# Mutating a nanobody against a RelE/ParE toxin

A leucine sits among acidic side chains on a helical face of the target, a RelE/ParE family toxin from a type II toxin-antitoxin system of Sphingomonadales. The binder modelled against this face is a 112-residue nanobody.

Target sequence: MTKFRLTPEVDSDLEDIADYIIRDNPERALSFVDEVVAKFRVIGERPESFPLVEGLPWPLRSALHGNYRILFEIIDDLPHILRVIHGARDIDSLF

Starting nanobody: EVQLVESGGGLVQAGGSLRLSCVASGITDDLPRLAWYRQPPGNERDWVATILYWLKFYADSVKGRFTVSRDNAKNTLYLQMNSLEPEDTATYYCWDYGNKIWGQGTLVTVSS

Structure prediction before any mutation:
């Protein structure tokens, strides 16, 4: 039983990031995707161990992976992974 | 034991199409990480296309012309090559990142 859900935006986010990496370093793109998928599983097992994003009127959480943030919310005890974005990006502009 | 066997190479006119196959045996992973590389005559192997989980990626030189796909029931990776150019002439290899195994290669020659 999968302990998380992905939005279609995550597929696009991962495709864009990995496509950028794979042009210069295909093996790194492979390991990046593996690492991110592993992080999704950790979020699924312990979603409340990740901090809330400050300054938002609703409970968005983030998990760091390298220079990227994985944004998710918990709905009915199930994490819904919403975006994977570069860490410098303004979260408010995404929602 | 994992083995990869490529086939489908041959001689084709520029503008033509070929479909390459890579039949994998001994795969035990649920989500194998497979790629196509090619080695032009007198050059090093270059990455062409990769499947990672549900994601597909292509080198800029083949994007829009080549399509990678997989048939899990047949343990087969495909590369559909359209609008072939003489610069696509190479030996094409299948690579499994997980098991670190190359296939034997299949030669593609594109004549002008």
């Amino acid at each position: 039983m999968t302990k998380f859900r992905l939005t279609p935006e995550v597929d696009s986010d991962l495709e864009d990031i990995a496509d950028y990496i794979i042009r210069d370093n295909p093996e790194r793109a492979l390991s990046f995707v593996d690492e991110v998928v592993a992080k999704f599983r950790v979020i699924g097992e312990r979603p409340e161990s990740f901090p809330l994003v400050e300054g938002l009127p609703w409970p968005l959480r983030s998990a760091l992976h390298g220079n990227y943030r994985i944004l998710f919310e918990i709905i009915d005890d199930l994490p819904h992974i919403l975006r994977v974005i570069h860490g410098a990006r303004d979260i408010d502009s995404l929602f | 034991e994992v083995q990869l066997v490529e086939s489908g190479g041959g001689l084709v006119q520029a503008g033509g199409s070929l479909r390459l196959s890579c039949v994998a045996s001994g795969i035990t992973d649920d989500l194998p990480r497979l790629a196509w590389y090619r080695q032009p005559p007198g050059n090093e192997r270059d990455w062409v296309a990769t499947i990672l989980y549900w994601l597909k990626f292509y080198a800029d030189s083949v994007k829009g012309r080549f399509t990678v796909s997989r048939d899990n029931a047949k343990n087969t990776l495909y590369l559909q090559m359209n609008s072939l150019e003489p610069e696509d002439t190479a030996t094409y290899y299948c690579w499994d990142y997980g098991n670190k195994i190359w296939g034997q290669g299949t030669l593609v020659t594109v004549s002008s």

All structures and outcomes here are computed predictions, untested by experiment. Numbering runs sequentially along each chain. Mutations are always in the binder, and each variant is compared with the parent, the best design so far.

## Tyrosine 53 to arginine, phenylalanine 57 to tyrosine

Problem: In CDR2, Tyr53 touches target Val33 and Val37 and hydrogen-bonds to Asp34, while Phe57 lies against target Glu15, Ala18, Asp19 and Ile22. Sort this variant by prediction: stronger binder, weaker binder, or no change.

Solution: Weaker binder. No reliable pose emerges, so contacts cannot explain the loss. Added polarity may suit these partly hydrophobic patches poorly.

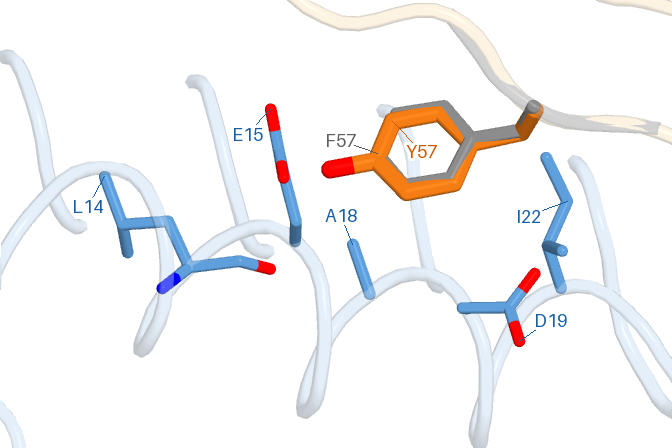
Phenylalanine 57 to tyrosine, laid onto the parent's pose near target Ala18 and Ile22, with the old side chain gray, the new orange and the target blue. Only one of the repeated predictions is pictured each time, with dashes for its possible hydrogen bonds; the discussion ignores those that don't recur across predictions.

## Leucine 52 to methionine, tyrosine 53 to leucine

Problem: Leu52, in CDR2, rests on target Leu30 and Val33, and Tyr53 bonds to target Asp34. How does this variant stack up against the parent on predicted binding?

Solution: Behind it. Its placement is uncertain, but leucine cannot hydrogen-bond to Asp34, which may contribute.

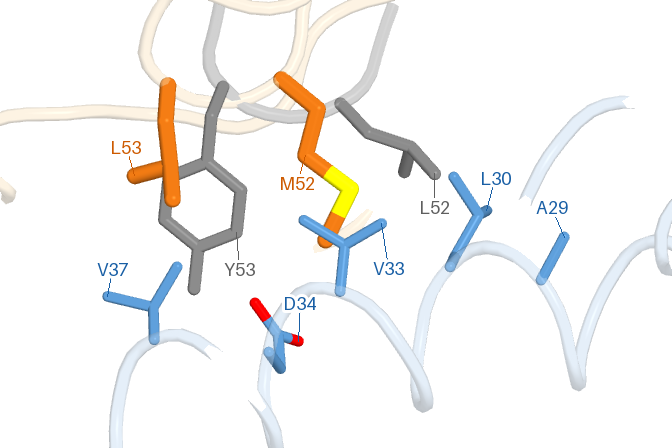
Leucine 52 to methionine and tyrosine 53 to leucine, near target Leu30, Val33 and Asp34.

## Leucine 52 to glycine, tyrosine 97 to asparagine

Problem: Leu52 and CDR3's Tyr97 both touch target Leu30. Rate the pair as positive, negative, or null for predicted affinity.

Solution: Negative, most likely. The variant docks without confidence, perhaps because both mutations strip hydrophobic cover from Leu30.

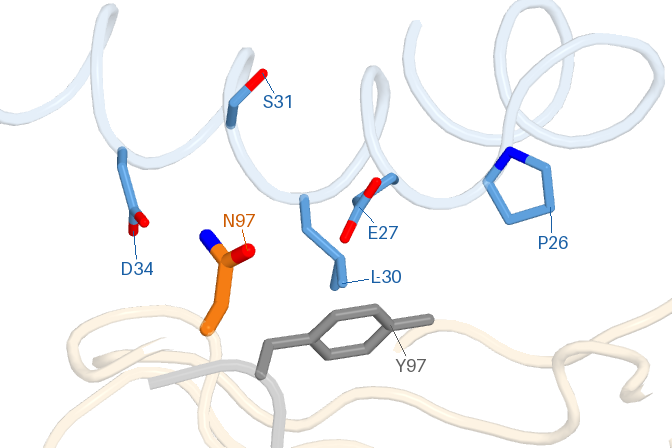
Tyrosine 97 to asparagine, near target Pro26, Glu27 and Leu30.

## Threonine 50 to methionine, lysine 100 to arginine

Problem: Thr50, in CDR2, only grazes target Ile22, and Lys100, in CDR3, has no steady partner. Would you say these mutations weaken or strengthen the modelled grip?

Solution: They strengthen it, and both carry forward. Met50 settles against target Ile22 and Pro26, while Arg100 forms a salt bridge with target Glu27. Better hydrophobic filling, the charge pair, or both could account for the gain.

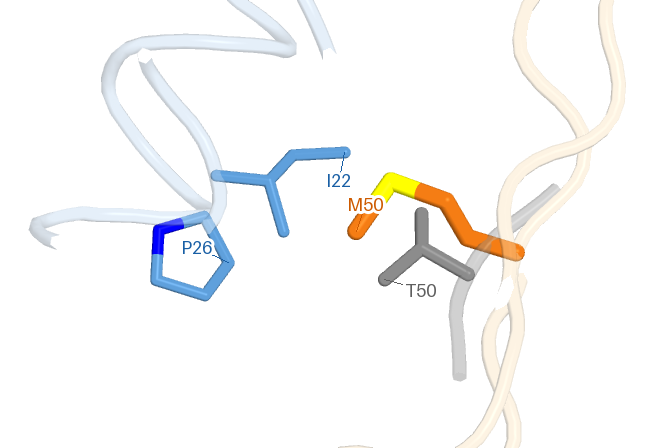
Threonine 50 to methionine, near target Ile22 and Pro26.

## Proline 32 to aspartate, lysine 56 to threonine

Problem: Neither Pro32 in CDR1 nor Lys56 in CDR2 consistently touches the target. Which direction does predicted binding move?

Solution: Nowhere; it stays about flat, and the parent is kept. The new residues make no lasting contact either, which probably explains why.

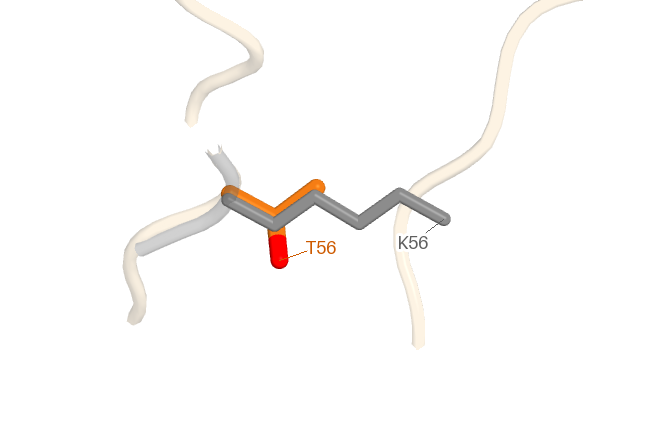
Lysine 56 to threonine, with no target residue close enough to draw.

## Tyrosine 53 to aspartate, tyrosine 97 to aspartate

Problem: Tyr53 meets target Val33, Asp34 and Val37, and Tyr97 now touches target Glu27 and Leu30. Which bin fits the prediction: stronger binder, weaker binder, or no change?

Solution: Much weaker binder, with no dependable pose. Each mutation puts a negative charge near a target acid, so repulsion probably compounds the loss of the rings.

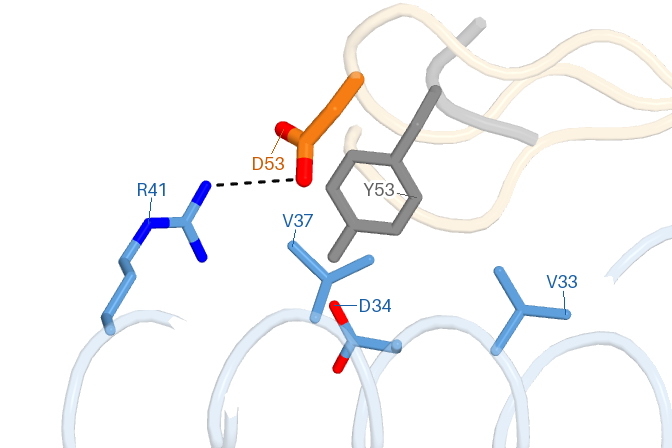
Tyrosine 53 to aspartate, near target Val33, Asp34 and Val37.

## Leucine 52 to phenylalanine, tryptophan 54 to arginine

Problem: Leu52 touches target Leu30 and Val33. Trp54, in CDR2, lies on target Leu6 and Val37 and hydrogen-bonds to Asp11. How does this variant compare with the parent on computed binding?

Solution: Far behind it. The complex is poorly defined. Phenylalanine may crowd the helix, and arginine may be a poor substitute for tryptophan's broad hydrophobic face.

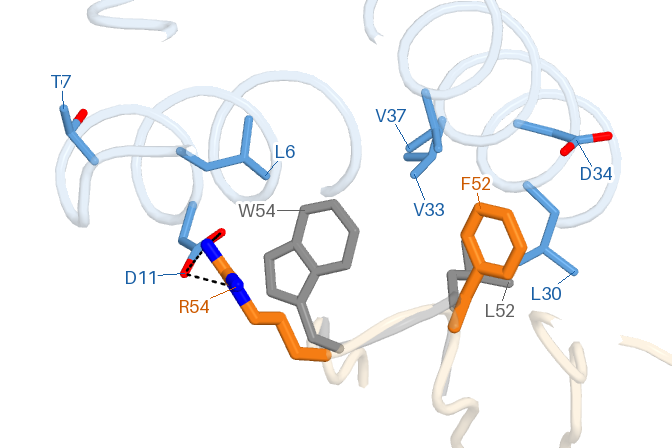
Leucine 52 to phenylalanine and tryptophan 54 to arginine, near target Leu6, Asp11 and Leu30.

## Tyrosine 53 to glutamate, tryptophan 54 to tyrosine

Problem: Tyr53 and Trp54 hydrogen-bond to target Asp34 and Asp11, respectively. Rate these mutations as positive, negative, or null for expected affinity.

Solution: Strongly negative, most likely. No trustworthy pose appears. Glutamate may repel Asp34, and the smaller ring may not span tryptophan's site.

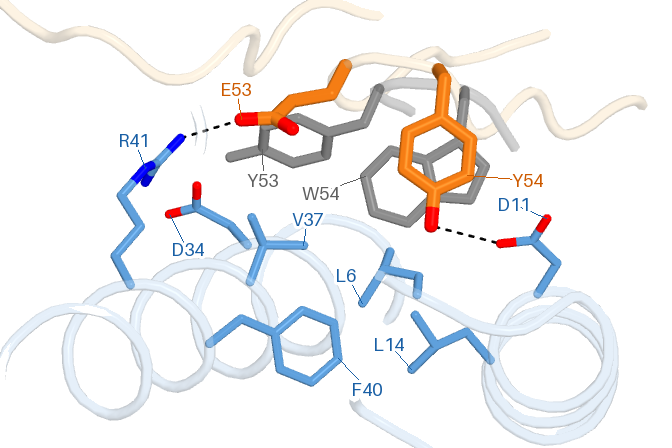
Tyrosine 53 to glutamate and tryptophan 54 to tyrosine, near target Asp11, Asp34 and Val37.

## Leucine 55 to isoleucine, phenylalanine 57 to tyrosine

Problem: Leu55, in CDR2, contacts target Asp11, Leu14 and Glu15, and Phe57 continues along that helix to Ala18 and Ile22. Do these mutations weaken or strengthen the predicted grip?

Solution: They weaken it greatly, leaving the pose uncertain. Both variants containing Tyr57 fall behind, which suggests an unwelcome hydroxyl, though neither isolates it.

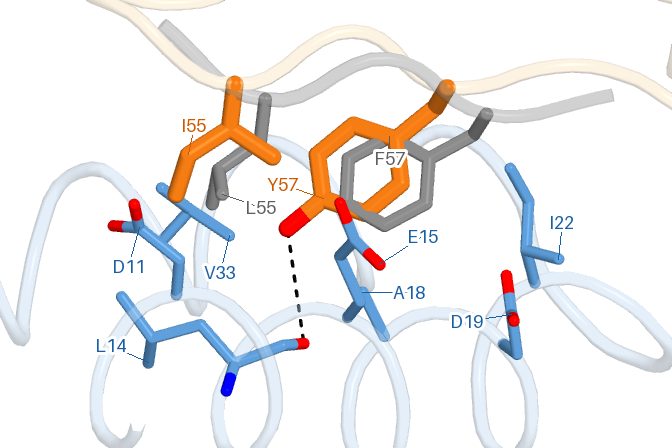
Leucine 55 to isoleucine and phenylalanine 57 to tyrosine, near target Leu14, Glu15 and Ala18.

## Tyrosine 53 to glutamine, tyrosine 97 to phenylalanine

Problem: Tyr53 bonds to target Asp34 beside Val33 and Val37, and Tyr97 rests on target Glu27 and Leu30. Which direction does modelled binding move?

Solution: Upward, and this variant becomes the parent. Gln53 keeps the hydrogen bond and the valine contacts, Phe97 adds target Pro26, and binder Leu52 gains target Ala29. Position 53 apparently needs no ring, and a less polar ring at 97 may fit better beside proline.

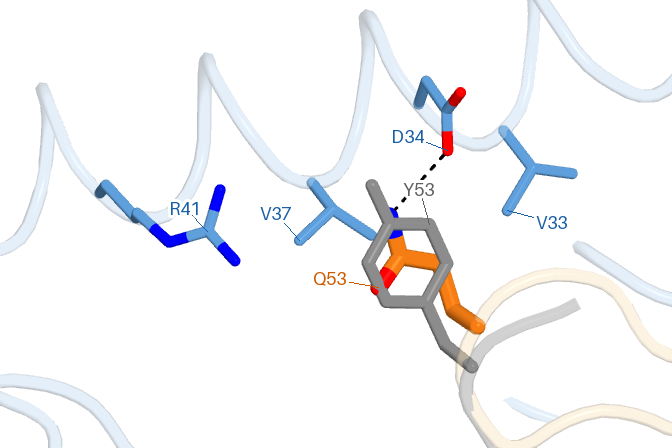
Tyrosine 53 to glutamine, near target Val33, Asp34 and Val37.

## Arginine 33 to lysine, leucine 52 to valine

Problem: Arg33, in CDR1, touches target Leu30 and forms a salt bridge with Asp34. Leu52 meets target Ala29, Leu30 and Val33. Sort the pair by prediction: stronger binder, weaker binder, or no change.

Solution: Much stronger binder, and both mutations are kept. Lys33 retains arginine's contacts, while Val52 gives up only Ala29. Elsewhere, Met50 reaches target Leu30 and Phe57 loses target Asp19. Smaller side chains may let the binder seat better, but the contacts hardly explain so large a gain.

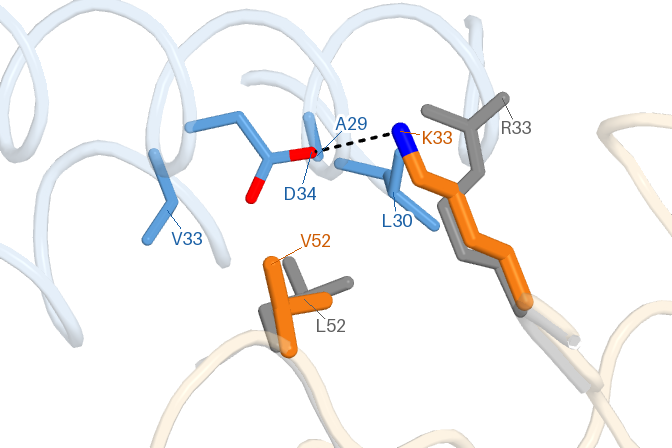
Arginine 33 to lysine and leucine 52 to valine, near target Leu30, Val33 and Asp34.

## Lysine 33 to asparagine, methionine 50 to phenylalanine

Problem: Lys33 pairs with target Asp34, and Met50 spans target Ile22, Pro26 and Leu30. How does this variant stack up against the parent on predicted binding?

Solution: Far behind it. Asn33 replaces the salt bridge with a hydrogen bond, and Phe50 misses Pro26. The lost charge and the rigid ring could each be costly.

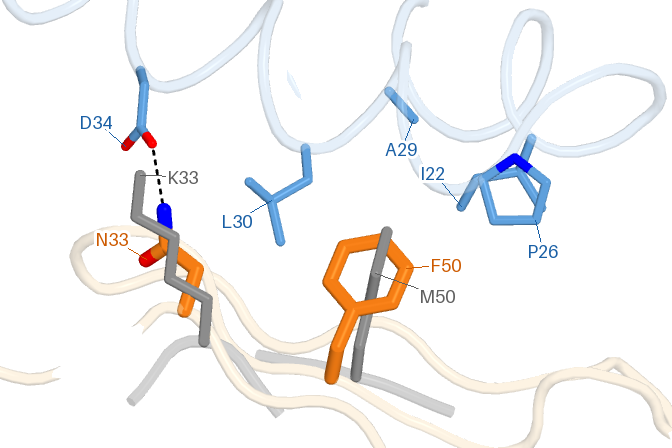
Lysine 33 to asparagine and methionine 50 to phenylalanine, near target Ile22, Pro26 and Asp34.

## Proline 32 to tyrosine, phenylalanine 97 to tyrosine

Problem: Pro32 has no regular partner, while Phe97 covers target Pro26, Glu27 and Leu30. Rate the pair as positive, negative, or null for computed affinity.

Solution: Negative, most likely. Tyr32 finds no steady contact, and Tyr97 loses Pro26. The hydroxyl at 97 is a plausible cause, though removing proline could also loosen CDR1.

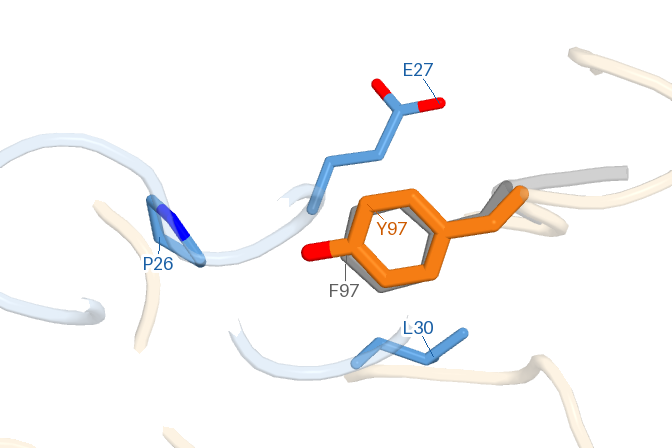
Phenylalanine 97 to tyrosine, near target Pro26, Glu27 and Leu30.

## Phenylalanine 97 to lysine, arginine 100 to tyrosine

Problem: Phe97 lies over target Pro26, Glu27 and Leu30, and Arg100 pairs with that glutamate. Would you expect a weaker or stronger modelled grip?

Solution: A much weaker one. Lys97 takes over the salt bridge and binder Trp95 reaches Glu27, but Tyr100 has no steady partner, and both Lys97 and Met50 miss Pro26. Relocating the charge apparently does not repay the lost packing.

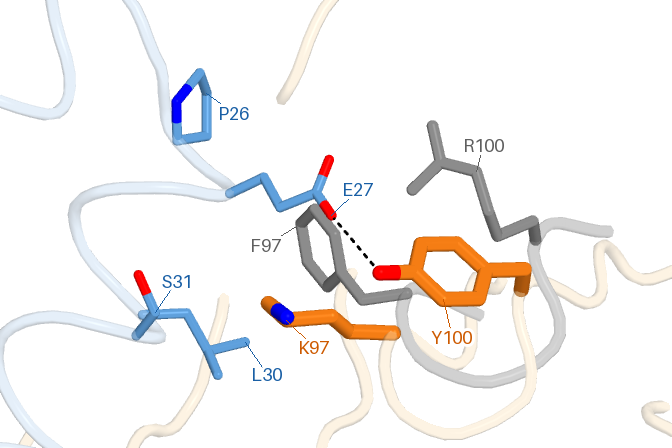
Phenylalanine 97 to lysine and arginine 100 to tyrosine, near target Pro26, Glu27 and Leu30.

## Glutamine 53 to tyrosine, arginine 100 to lysine

Problem: Gln53 hydrogen-bonds to target Asp34, and Arg100 bridges to target Glu27. Which direction does predicted binding move?

Solution: Sharply downward. Tyr53 and Lys100 preserve both interactions, so the contacts do not explain the drop.

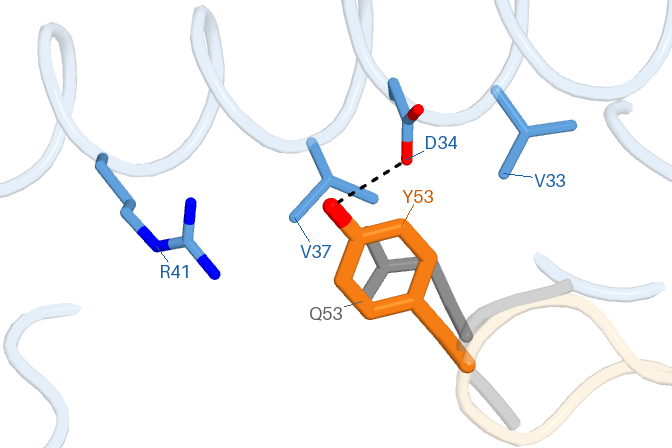
Glutamine 53 to tyrosine, near target Val33, Asp34 and Val37.

## Glutamine 53 to leucine, phenylalanine 97 to arginine

Problem: Gln53 meets target Val33, Asp34 and Val37, and Phe97 covers target Pro26, Glu27 and Leu30. Choose the predicted bin: stronger binder, weaker binder, or no change.

Solution: Much weaker binder, without a convincing pose. Losing the hydrogen bond at 53 and the ring at 97 may both hurt.

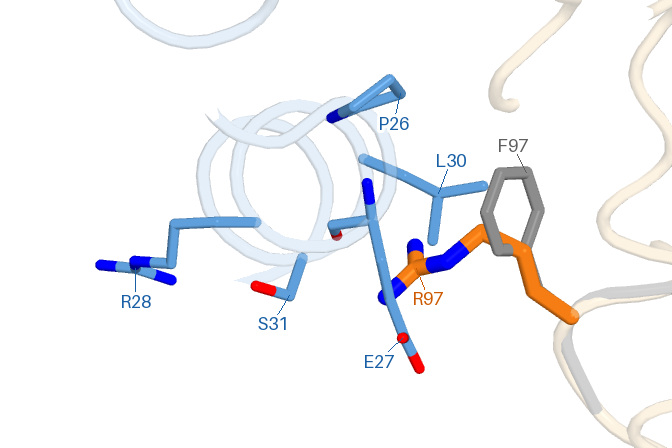
Phenylalanine 97 to arginine, laid onto the parent's pose near target Pro26, Glu27 and Leu30.

## Methionine 50 to isoleucine, phenylalanine 57 to leucine

Problem: Met50 touches target Ile22, Pro26 and Leu30, and Phe57 touches target Glu15, Ala18 and Ile22. Where does this variant stand against the parent on modelled binding?

Solution: Behind it. Leu57 keeps the ring's partners, but Ile50 reaches only Ile22. Binder Trp54 gains target Leu14, and Leu55 trades target Asp11 and Glu15 for Val33. Shorter reach at 50 may be part of the cost.

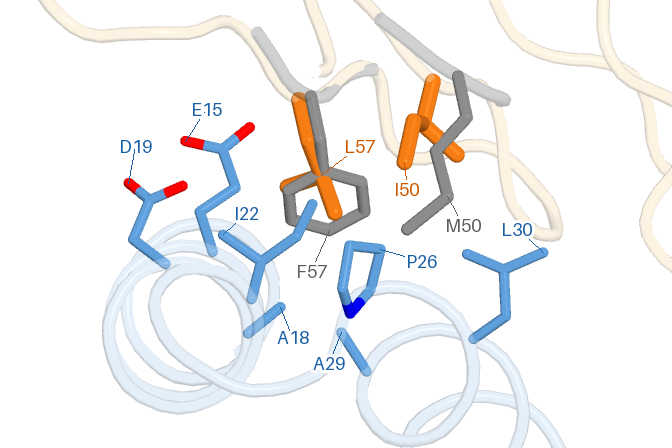
Methionine 50 to isoleucine and phenylalanine 57 to leucine, near target Ala18, Ile22 and Pro26.

## Methionine 50 to leucine, phenylalanine 57 to histidine

Problem: Met50 and Phe57 share target Ile22 and extend to Pro26 and Ala18, respectively. Rate the pair as positive, negative, or null for predicted affinity.

Solution: Strongly negative, most likely, with no reliable placement. Leucine may lack methionine's reach, and histidine may be too polar for this patch.

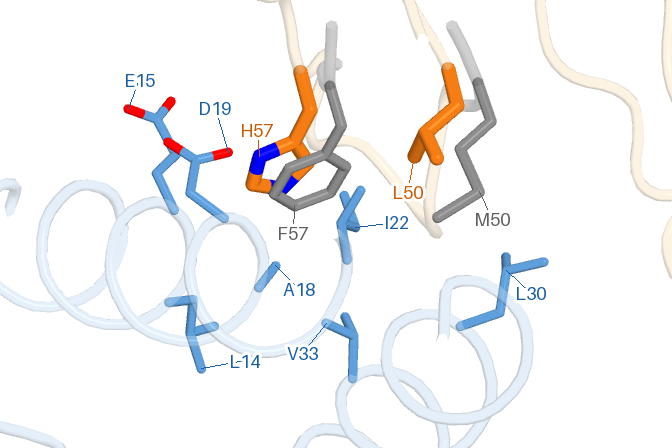
Methionine 50 to leucine and phenylalanine 57 to histidine, near target Ala18, Ile22 and Leu30.

## The resulting design

The best design combines arginine 33 to lysine, threonine 50 to methionine, leucine 52 to valine, tyrosine 53 to glutamine, tyrosine 97 to phenylalanine and lysine 100 to arginine. It is predicted to bind far better than the start, with a confidently modelled interface.

Final nanobody: EVQLVESGGGLVQAGGSLRLSCVASGITDDLPKLAWYRQPPGNERDWVAMIVQWLKFYADSVKGRFTVSRDNAKNTLYLQMNSLEPEDTATYYCWDFGNRIWGQGTLVTVSS

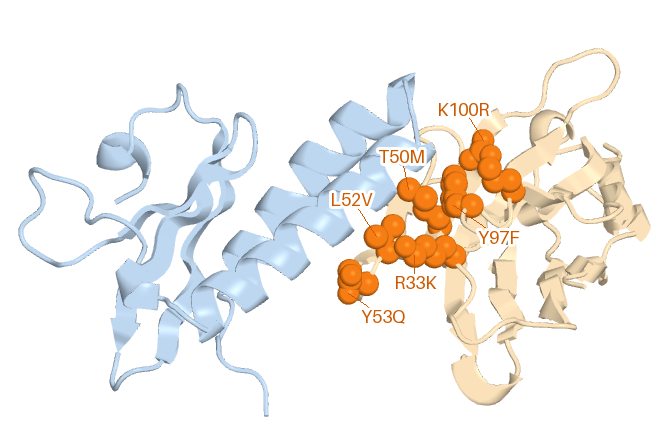
The final complex, with the target pale blue, the binder pale orange and the mutated side chains as orange spheres.

## What this target wants

Because mutations come in pairs, preferences at single positions are inferences. The predictions favor a hydrophobic center over target Ile22, Pro26, Leu30 and Val33, formed by the binder's flexible Met50, compact Val52, aromatic Phe97 and framework Trp47. Binder Trp54, Leu55 and Phe57 extend this cover toward target Leu6, Leu14 and Ala18.

Around that center, they favor partners for the target's acids: positive Lys33 and hydrogen-bonding Gln53 for Asp34, Arg100 for Glu27, and Trp54 for Asp11. Framework Asp60 and Lys63, never varied, pair with target Arg23 and Asp19.

The predictions disfavor variants with acids or leucine at 53, charged or small polar residues at 97, branched or aromatic residues at 50, glycine or bulky residues at 52, and polar rings at 57. Replacing Trp54 or removing the charge at 33 or 100 also accompanies large predicted losses.